The target was the CRISPR system Cms endoribonuclease Csm3, from bacteria.

Target sequence: MKIQQIKKITGKIKIETGLHIGASTDALEIGGMDNPIIKDPMTRLPYIPGSSLKGKMRSLMEWKLGKISINGSLCSCGAEDCPICRVFGAGISRDKDQDAKRRGPTRLIVRDASLSQEFIDKADLIIEEKSENSINRVTAEANPRPLERVAPGVTFNLEIVYRVLDTGDGGAKDEELFKTIVIESLKLLQNDYLGGGGSRGNGKISFIDLKDEVGTPISFS

Starting binder: HEVNNMSDEEFEKLIKKWKKEYEAKGTATMEEMQKILDLFDFEGLSDEKFGMAWKLFDLLLQLYQ

Predicted structure:
């Protein structure tokens, strides 16, 4: 097994509608006064966890490929030829260890997306508190508890790293899956949402200024 | 593939050593990943050794510049 190439995608994630990625489930013990967004503990700035982005990409591809398990959990079949498990990794599978050894290491890493430099000095202005006034225009306002959101127009730094491994095919399979899984998942994500409240129009994002590992622009077309 | 024939204790010590070295360095190159990859026959590893090797390669990719 040889590393044929390492591909990268860099660019910006632009927030189109208010983004809410919750900070912690243990916030329920604090009485639920605030619904804070996740922030870097060192800088206290909002960021997009790579796990949130990767998890949404994976979920969208599982839906597209019909690989949703009976219980609605993530694909963890571990089959050598499973594109989801090959790109995103498999969970632990007791019956799939030999296939995992042939498939090799996970191809995809999605890094935490830091806040773009231009917004760092504006951190107090980029986090909004959203009320749900639009839900009840005729009757009494049934406002649920307000939540923090990253404001529209804010950008984050995208970085994706992808290993093309030659598993006996010169890397041909992983070259194909970069297009049919990684690029496709980003296209689907632009037409869907990230974080909480998507059914209410929250968390719409777009990808802008995308470039590969040598700085060549990437188009979704 | 000398690492495949190590005792479980020796193998774990080697993986921990590499993990510590790369975490301290903060970077990994494709060439470094390939040199380590060439030491393993994944199909010949026990399940425990394979699990340790897998975690190491995930770390190396995270450290790739």
């Amino acid at each position: 097994m040889k590393i044929q190439q390492i591909k990268k995608i860099t660019g910006k994630i632009k927030i189109e509608t208010g983004l809410h990625i919750g900070a912690s489930t243990d916030a329920l013990e604090i009485g639920g006064m605030d619904n804070p967004i996740i922030k870097d503990p060192m800088t206290r700035l909002p960021y997009i966890p790579g796990s949130s982005l990767k998890g949404k990409m994976r979920s969208l591809m599982e839906w597209k490929l019909g690989k949703i398990s009976i219980n609605g959990s993530l694909c963890s079949c571990g089959a050598e030829d499973c594109p989801i498990c090959r790109v995103f990794g498999a969970g632990i599978s007791r019956d799939k260890d030999q296939d995992a050894k042939r498939r090799g290491p996970t191809r995809l890493i999605v890094r935490d997306a830091s806040l773009s430099q231009e917004f760092i000095d504006k951190a107090d202005l980029i986090i909004e508190e959203k009320s749900e006034n639009s839900i009840n225009r005729v009757t009494a306002e049934a406002n649920p508890r307000p939540l923090e959101r990253v404001a529209p127009g804010v950008t984050f730094n995208l970085e994706i790293v992808y290993r093309v491994l030659d598993t006996g095919d010169g890397g041909a399979k992983d070259e194909e899956l970069f297009k049919t899984i990684v690029i496709e998942s980003l296209k689907l994500l632009q037409n869907d949402y990230l974080g909480g409240g998507g059914s209410r129009g929250n968390g719409k994002i777009s990808f802008i200024d995308l470039k590969d590992e040598v700085g060549t622009p990437i188009s979704f077309s | 593939h000398e690492v495949n024939n190590m005792s479980d204790e020796e193998f774990e010590k080697l993986i921990k050593k590499w993990k510590k070295e790369y975490e301290a360095k903060g970077t990994a190159t494709m060439e470094e990943m390939q040199k380590i990859l060439d030491l393993f026959d994944f199909e010949g590893l026990s399940d425990e050794k394979f699990g340790m090797a897998w975690k190491l390669f995930d770390l190396l990719l995270q450290l790739y510049q």

Every structure and outcome below came from computation, and none was measured in an experiment.

The first variant made two loop changes in the binder, Phe42Tyr + Tyr64Val. The starting design, the initial incumbent, had no reliable placement on the target, so neither old residue had assignable contacts. The pair was computed to be unfavorable. The variant could not be placed either, and the effects of the added hydroxyl and the lost ring could not be separated.

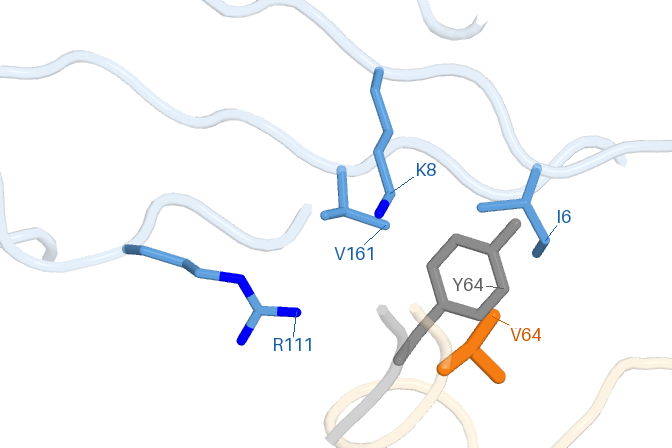
Tyr64Val with target Ile6, Lys8, Arg111 and Val161, showing the old side chain in gray, the new in orange and target residues in blue. In every panel, a dashed line is a polar contact in that particular model; the text counts only contacts that most of the models share.

Gln34Phe replaced an amide in the binder's second helix, its partners unknown, with an aromatic ring. This too was computed to be unfavorable. The docking remained uncertain and offered no explanation.

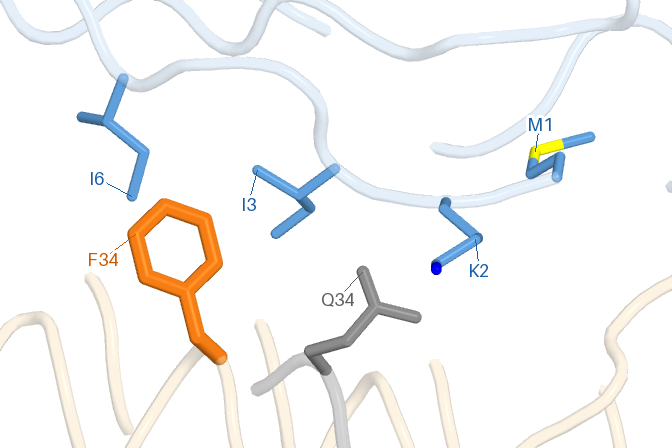
Gln34Phe with target Met1, Lys2, Ile3 and Ile6.

Glu43Trp exchanged an acidic loop residue, also without defined contacts, for a bulky indole. The computed effect was unfavorable. A negative charge was gone, but without a settled pose the result could not be tied to any interaction.

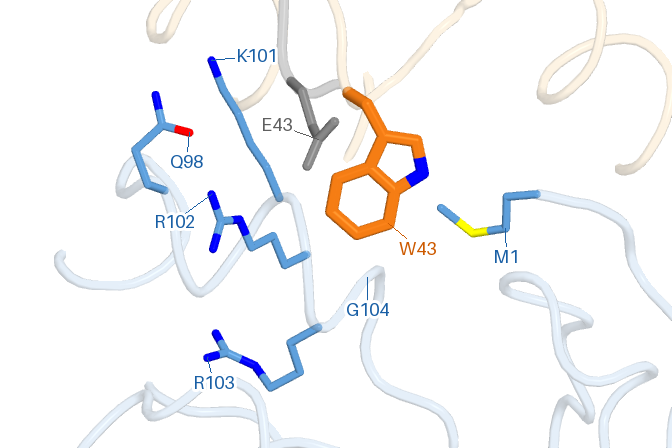
Glu43Trp with target residues including Lys101, Arg102 and Arg103.

Phe42Leu + Tyr64Arg revisited the two unplaced loop aromatics, making one aliphatic and the other positively charged. Against the starting design, the combination was computed to be unfavorable. No dependable complex emerged, and neither change could be blamed alone.

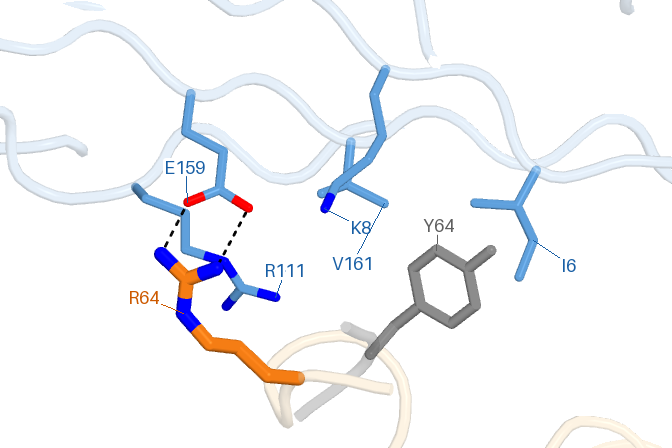
Tyr64Arg with target Ile6, Lys8, Arg111, Glu159 and Val161.

Gln34Met put a flexible, nonpolar side chain in place of the glutamine, whose contacts were still undefined. It was computed to be unfavorable, again with no trustworthy pose to interpret. The starting design remained the incumbent.

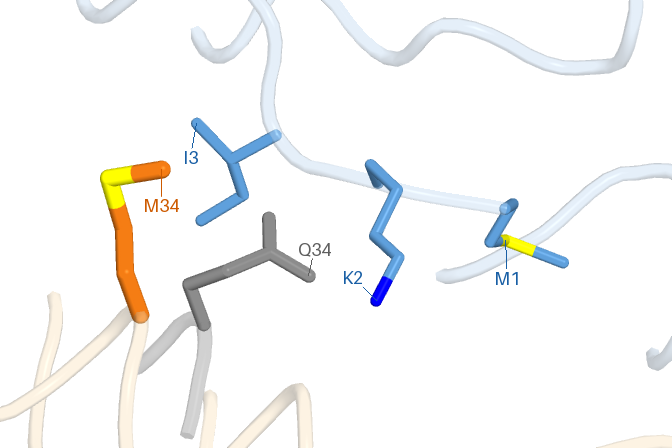
Gln34Met with target Met1, Lys2 and Ile3.

Phe57Gln turned an aromatic residue of the third helix, with no assignable partners, into a polar amide. The change was computed to be strongly favorable, and the variant became the incumbent. The binder now took a definite position, with its Gln57 resting against target Pro105 and hydrogen bonding through its backbone to target Arg163. A backbone bond does not require glutamine, so the likely benefit was that a slimmer, polar side chain let the helix settle beside the arginine where the ring had fitted poorly.

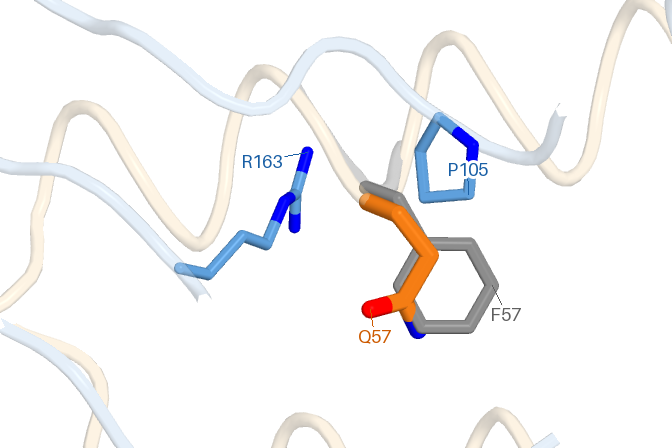
Phe57Gln with target Pro105 and Arg163.

Trp54Phe shrank a ring one turn earlier in the same helix. The tryptophan had lain against target Met1, Gly104 and Pro105 and hydrogen bonded to the backbone of target Ala100. The change was computed to be roughly neutral and was not kept. Phenylalanine retained only the Gly104 and Pro105 contacts, suggesting that the indole's extra interactions brought little net benefit.

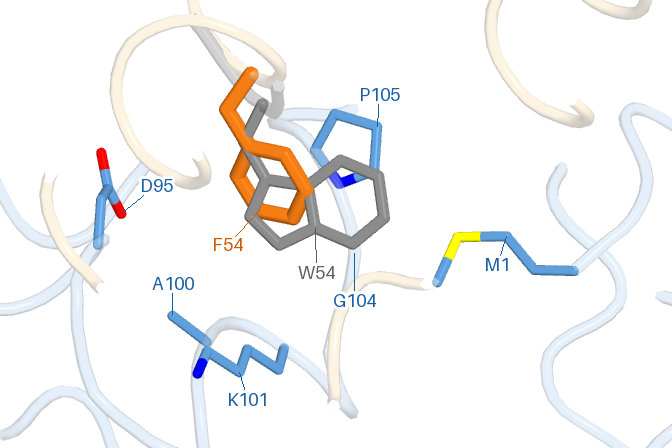
Trp54Phe with target residues including Met1, Ala100, Gly104 and Pro105.

Met33Gln + Trp54Asp made two hydrophobic positions polar. Binder Met33, in the second helix, had touched target Ile3 and Ile6, while Trp54 had the contacts just described. Together the changes were computed to be favorable, and both entered the incumbent. Gln33 hydrogen bonded to target Arg163, and Asp54 to both the backbone and side chain of target Thr106. Binder Leu37 gained contact with target Met1 and Pro105, and binder Phe42 with that same proline. Salt bridges from binder Glu48 to target Lys96 and from binder Asp58 to target Arg163 disappeared. The new hydrogen bonds and packing apparently outweighed those losses, though neither change could be credited separately.

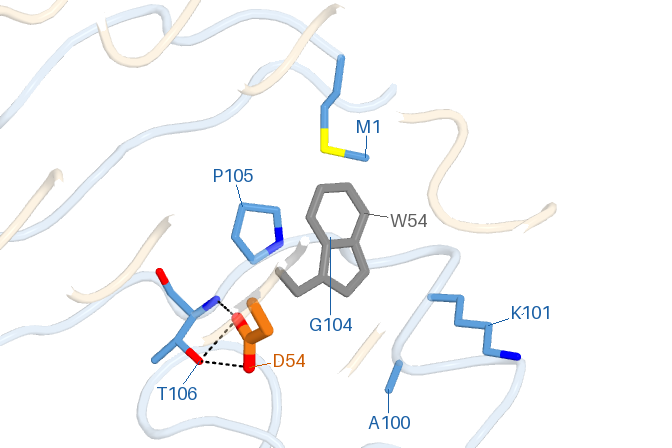
Trp54Asp with target residues including Ala100, Gly104, Pro105 and Thr106.

Gln34Tyr altered a residue whose role was now visible: the glutamine had hydrogen bonded to the backbone of target Met1 and Ile3 and leaned on Lys2 and Ile3. The computed result was strongly unfavorable. Tyrosine preserved the packing but not the hydrogen bonds. Binder Gln33 also lost its bond to target Arg163, which paired again with binder Asp58. An amide can both donate and accept hydrogen bonds along an exposed backbone, and tyrosine probably could not match that geometry. The earlier phenylalanine and methionine results were consistent with this reading, although they lacked usable poses.

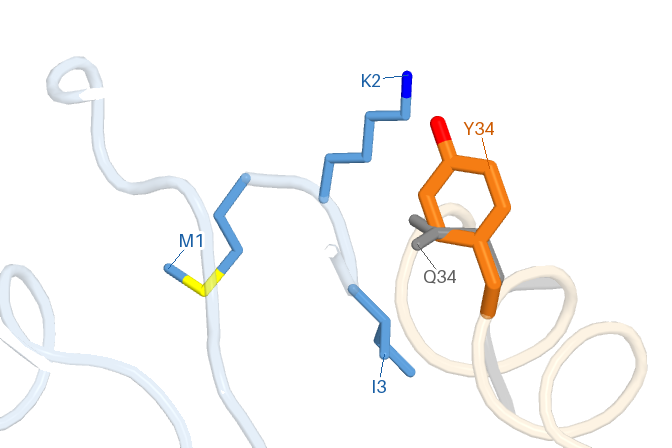
Gln34Tyr with target Met1, Lys2 and Ile3.

Ser46Tyr enlarged a binder loop residue that had only grazed target Lys101. It was computed to be strongly unfavorable, and the binder could no longer be placed with confidence. So faint an original contact did not explain the result. Serine just ahead of a helix often caps it, so the change may have unsettled the start of the third helix, or the ring may have lacked room.

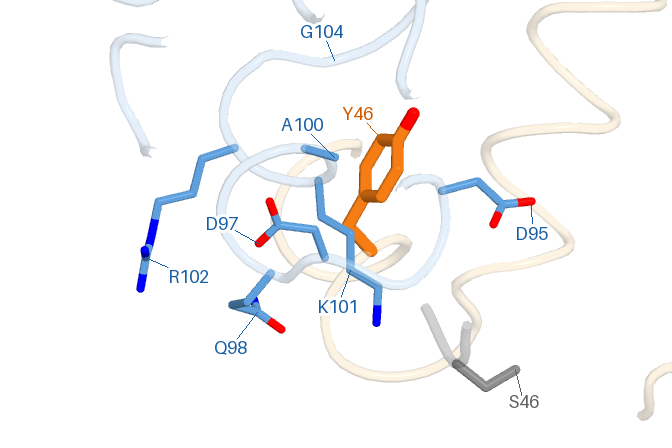
Ser46Tyr laid onto the incumbent's pose, with target residues including Asp97, Gln98 and Lys101.

Leu37Met swapped a branched side chain in the second helix for a longer, unbranched one. The leucine had sat against target Met1, Ile3 and Pro105. This change was computed to be favorable and was carried forward. Met37 kept target Met1 and Ile3, gave up Pro105, and reached Arg163 and Leu165. Its flexibility plausibly let it extend across the target's strands while keeping the contact largely nonpolar.

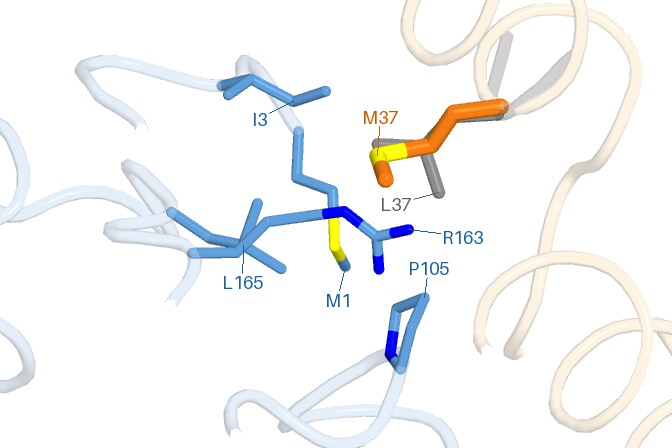
Leu37Met with target Met1, Ile3, Pro105, Arg163 and Leu165.

Ser46Gln placed a longer polar residue where the serine had brushed target Lys101. Relative to the new incumbent, it was computed to be unfavorable. Glutamine made the same marginal contact, while binder Met37 lost target Arg163 and binder Phe42 lost target Met1. Taken with the tyrosine result, this suggested that the small serine supported a loop shape that positioned other residues.

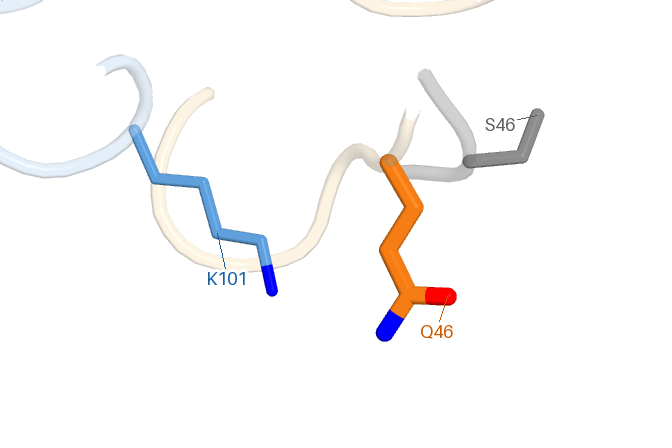
Ser46Gln with target Lys101.

Leu60Ala shortened a third-helix residue that had made only glancing contact with target Arg163. The effect was computed to be strongly unfavorable. Alanine had no persistent target contact, and packing shifted elsewhere. Binder Met37 and Phe42 lost target Met1, and binder Gln34 stopped packing against target Ile3. Binder Phe40 moved onto target Met1 and Pro105, and Met37 also met that proline. The leucine probably braced the binder's helices against each other, shaping the interface from behind.

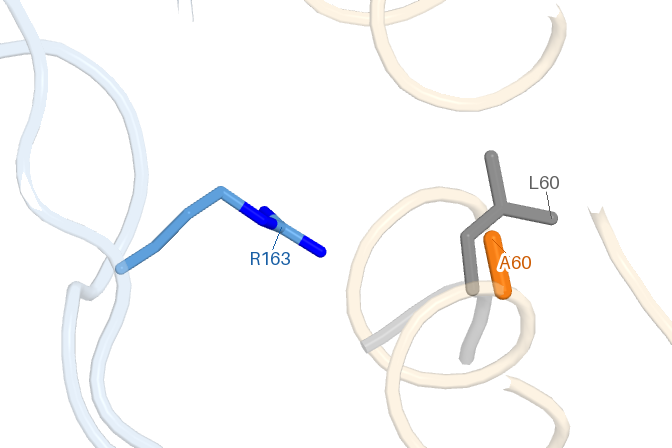
Leu60Ala with target Arg163.

Phe42Ala removed the loop ring that had covered target Met1 and Pro105. The variant was computed to be unfavorable. Alanine touched target Lys101 instead, binder Met37 slid from target Arg163 and Leu165 to Pro105, and binder Asp54 lost its bond to the backbone of target Thr106. The ring seemed to fill a nonpolar patch and keep its neighbors in register. The earlier tyrosine and leucine changes here had been paired with others, so they did not establish whether another large residue could serve.

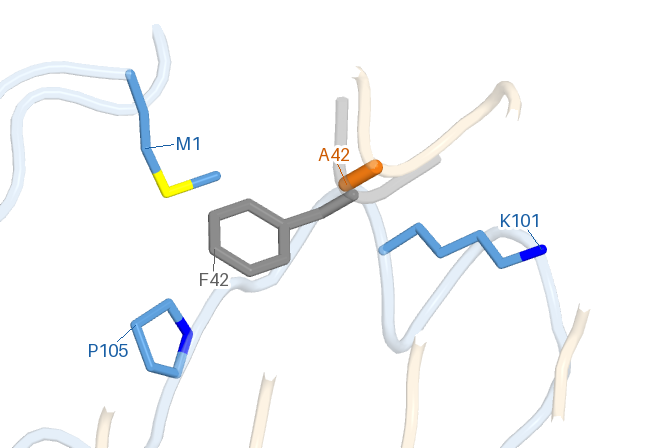
Phe42Ala with target Met1, Lys101 and Pro105.

Met30Leu + Leu61Trp altered the second and third helices together. Binder Met30 had contacted target Ile3 and Ile6, and binder Leu61 had nestled among target Ile6, Ile109, Val161 and Arg163. The pair was computed to be strongly unfavorable. Leu30 kept only Ile6, whereas Trp61 retained the leucine's partners and added target Arg107 and Tyr162. Binder Tyr64 also gained target Val161. However, binder Met37 lost target Arg163, binder Phe42 lost target Pro105, and binder Asp54 lost its bond to the target Thr106 backbone. The indole may have wedged the surfaces apart, or Leu30 may have lacked reach; the variant could not distinguish these.

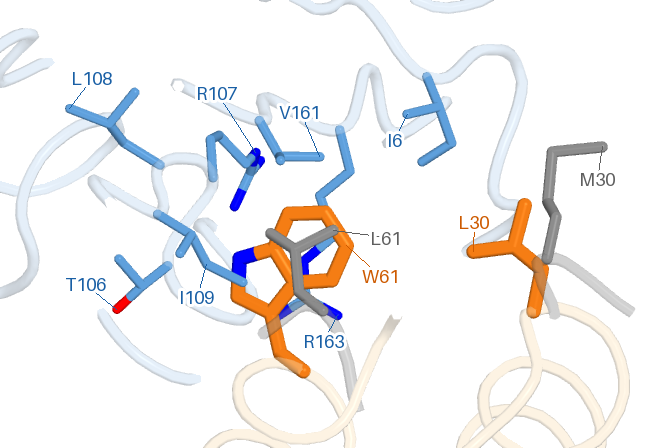
Met30Leu + Leu61Trp with target residues including Ile6, Arg107, Ile109, Val161 and Arg163.

The best design overall carried Met33Gln + Leu37Met + Trp54Asp + Phe57Gln. It was computed to be strongly favorable relative to the start, with a confidently predicted interface.

Final binder: HEVNNMSDEEFEKLIKKWKKEYEAKGTATMEEQQKIMDLFDFEGLSDEKFGMADKLQDLLLQLYQ

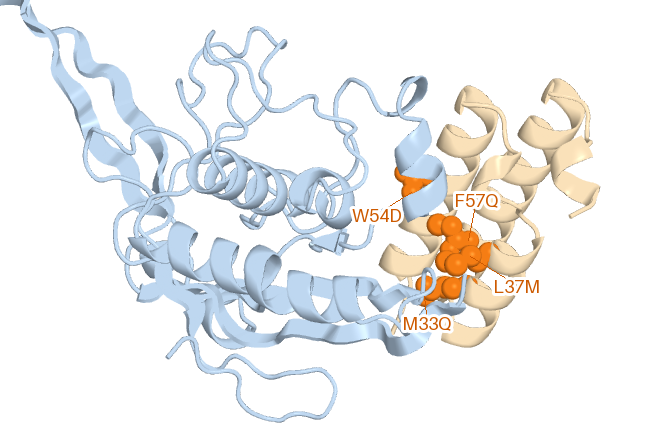
The final complex, with the target in pale blue, the binder in pale orange and side chains that differ from the start as orange spheres.

Against this target, the predictions favored nonpolar packing interleaved with well-placed polar groups. Binder Met30, Met37 and Leu61 covered the target's strand residues Ile3, Ile6, Ile109, Val161 and Leu165, while binder Phe42 covered target Met1 and Pro105. Glutamine was preferred at binder position 34, bonding to the target's N-terminal backbone, and at 57, where its side chain bonded to target Arg163 in the final model. Binder Gln33 and Asp54, favored as a pair, engaged target Arg163 and Thr106. Binder Glu43 and Asp47 formed salt bridges with target Arg102 and Lys101, respectively, although Asp47 was never varied.

The predictions also favored keeping a small serine at binder position 46 and a full-sized leucine at 60, despite their scant target contact. They disfavored aromatic rings at 34 and 57, methionine at 34, tryptophan at 43, alanine at 42 or 60, and Leu30 combined with Trp61, where extra local contacts came with losses across the rest of the interface.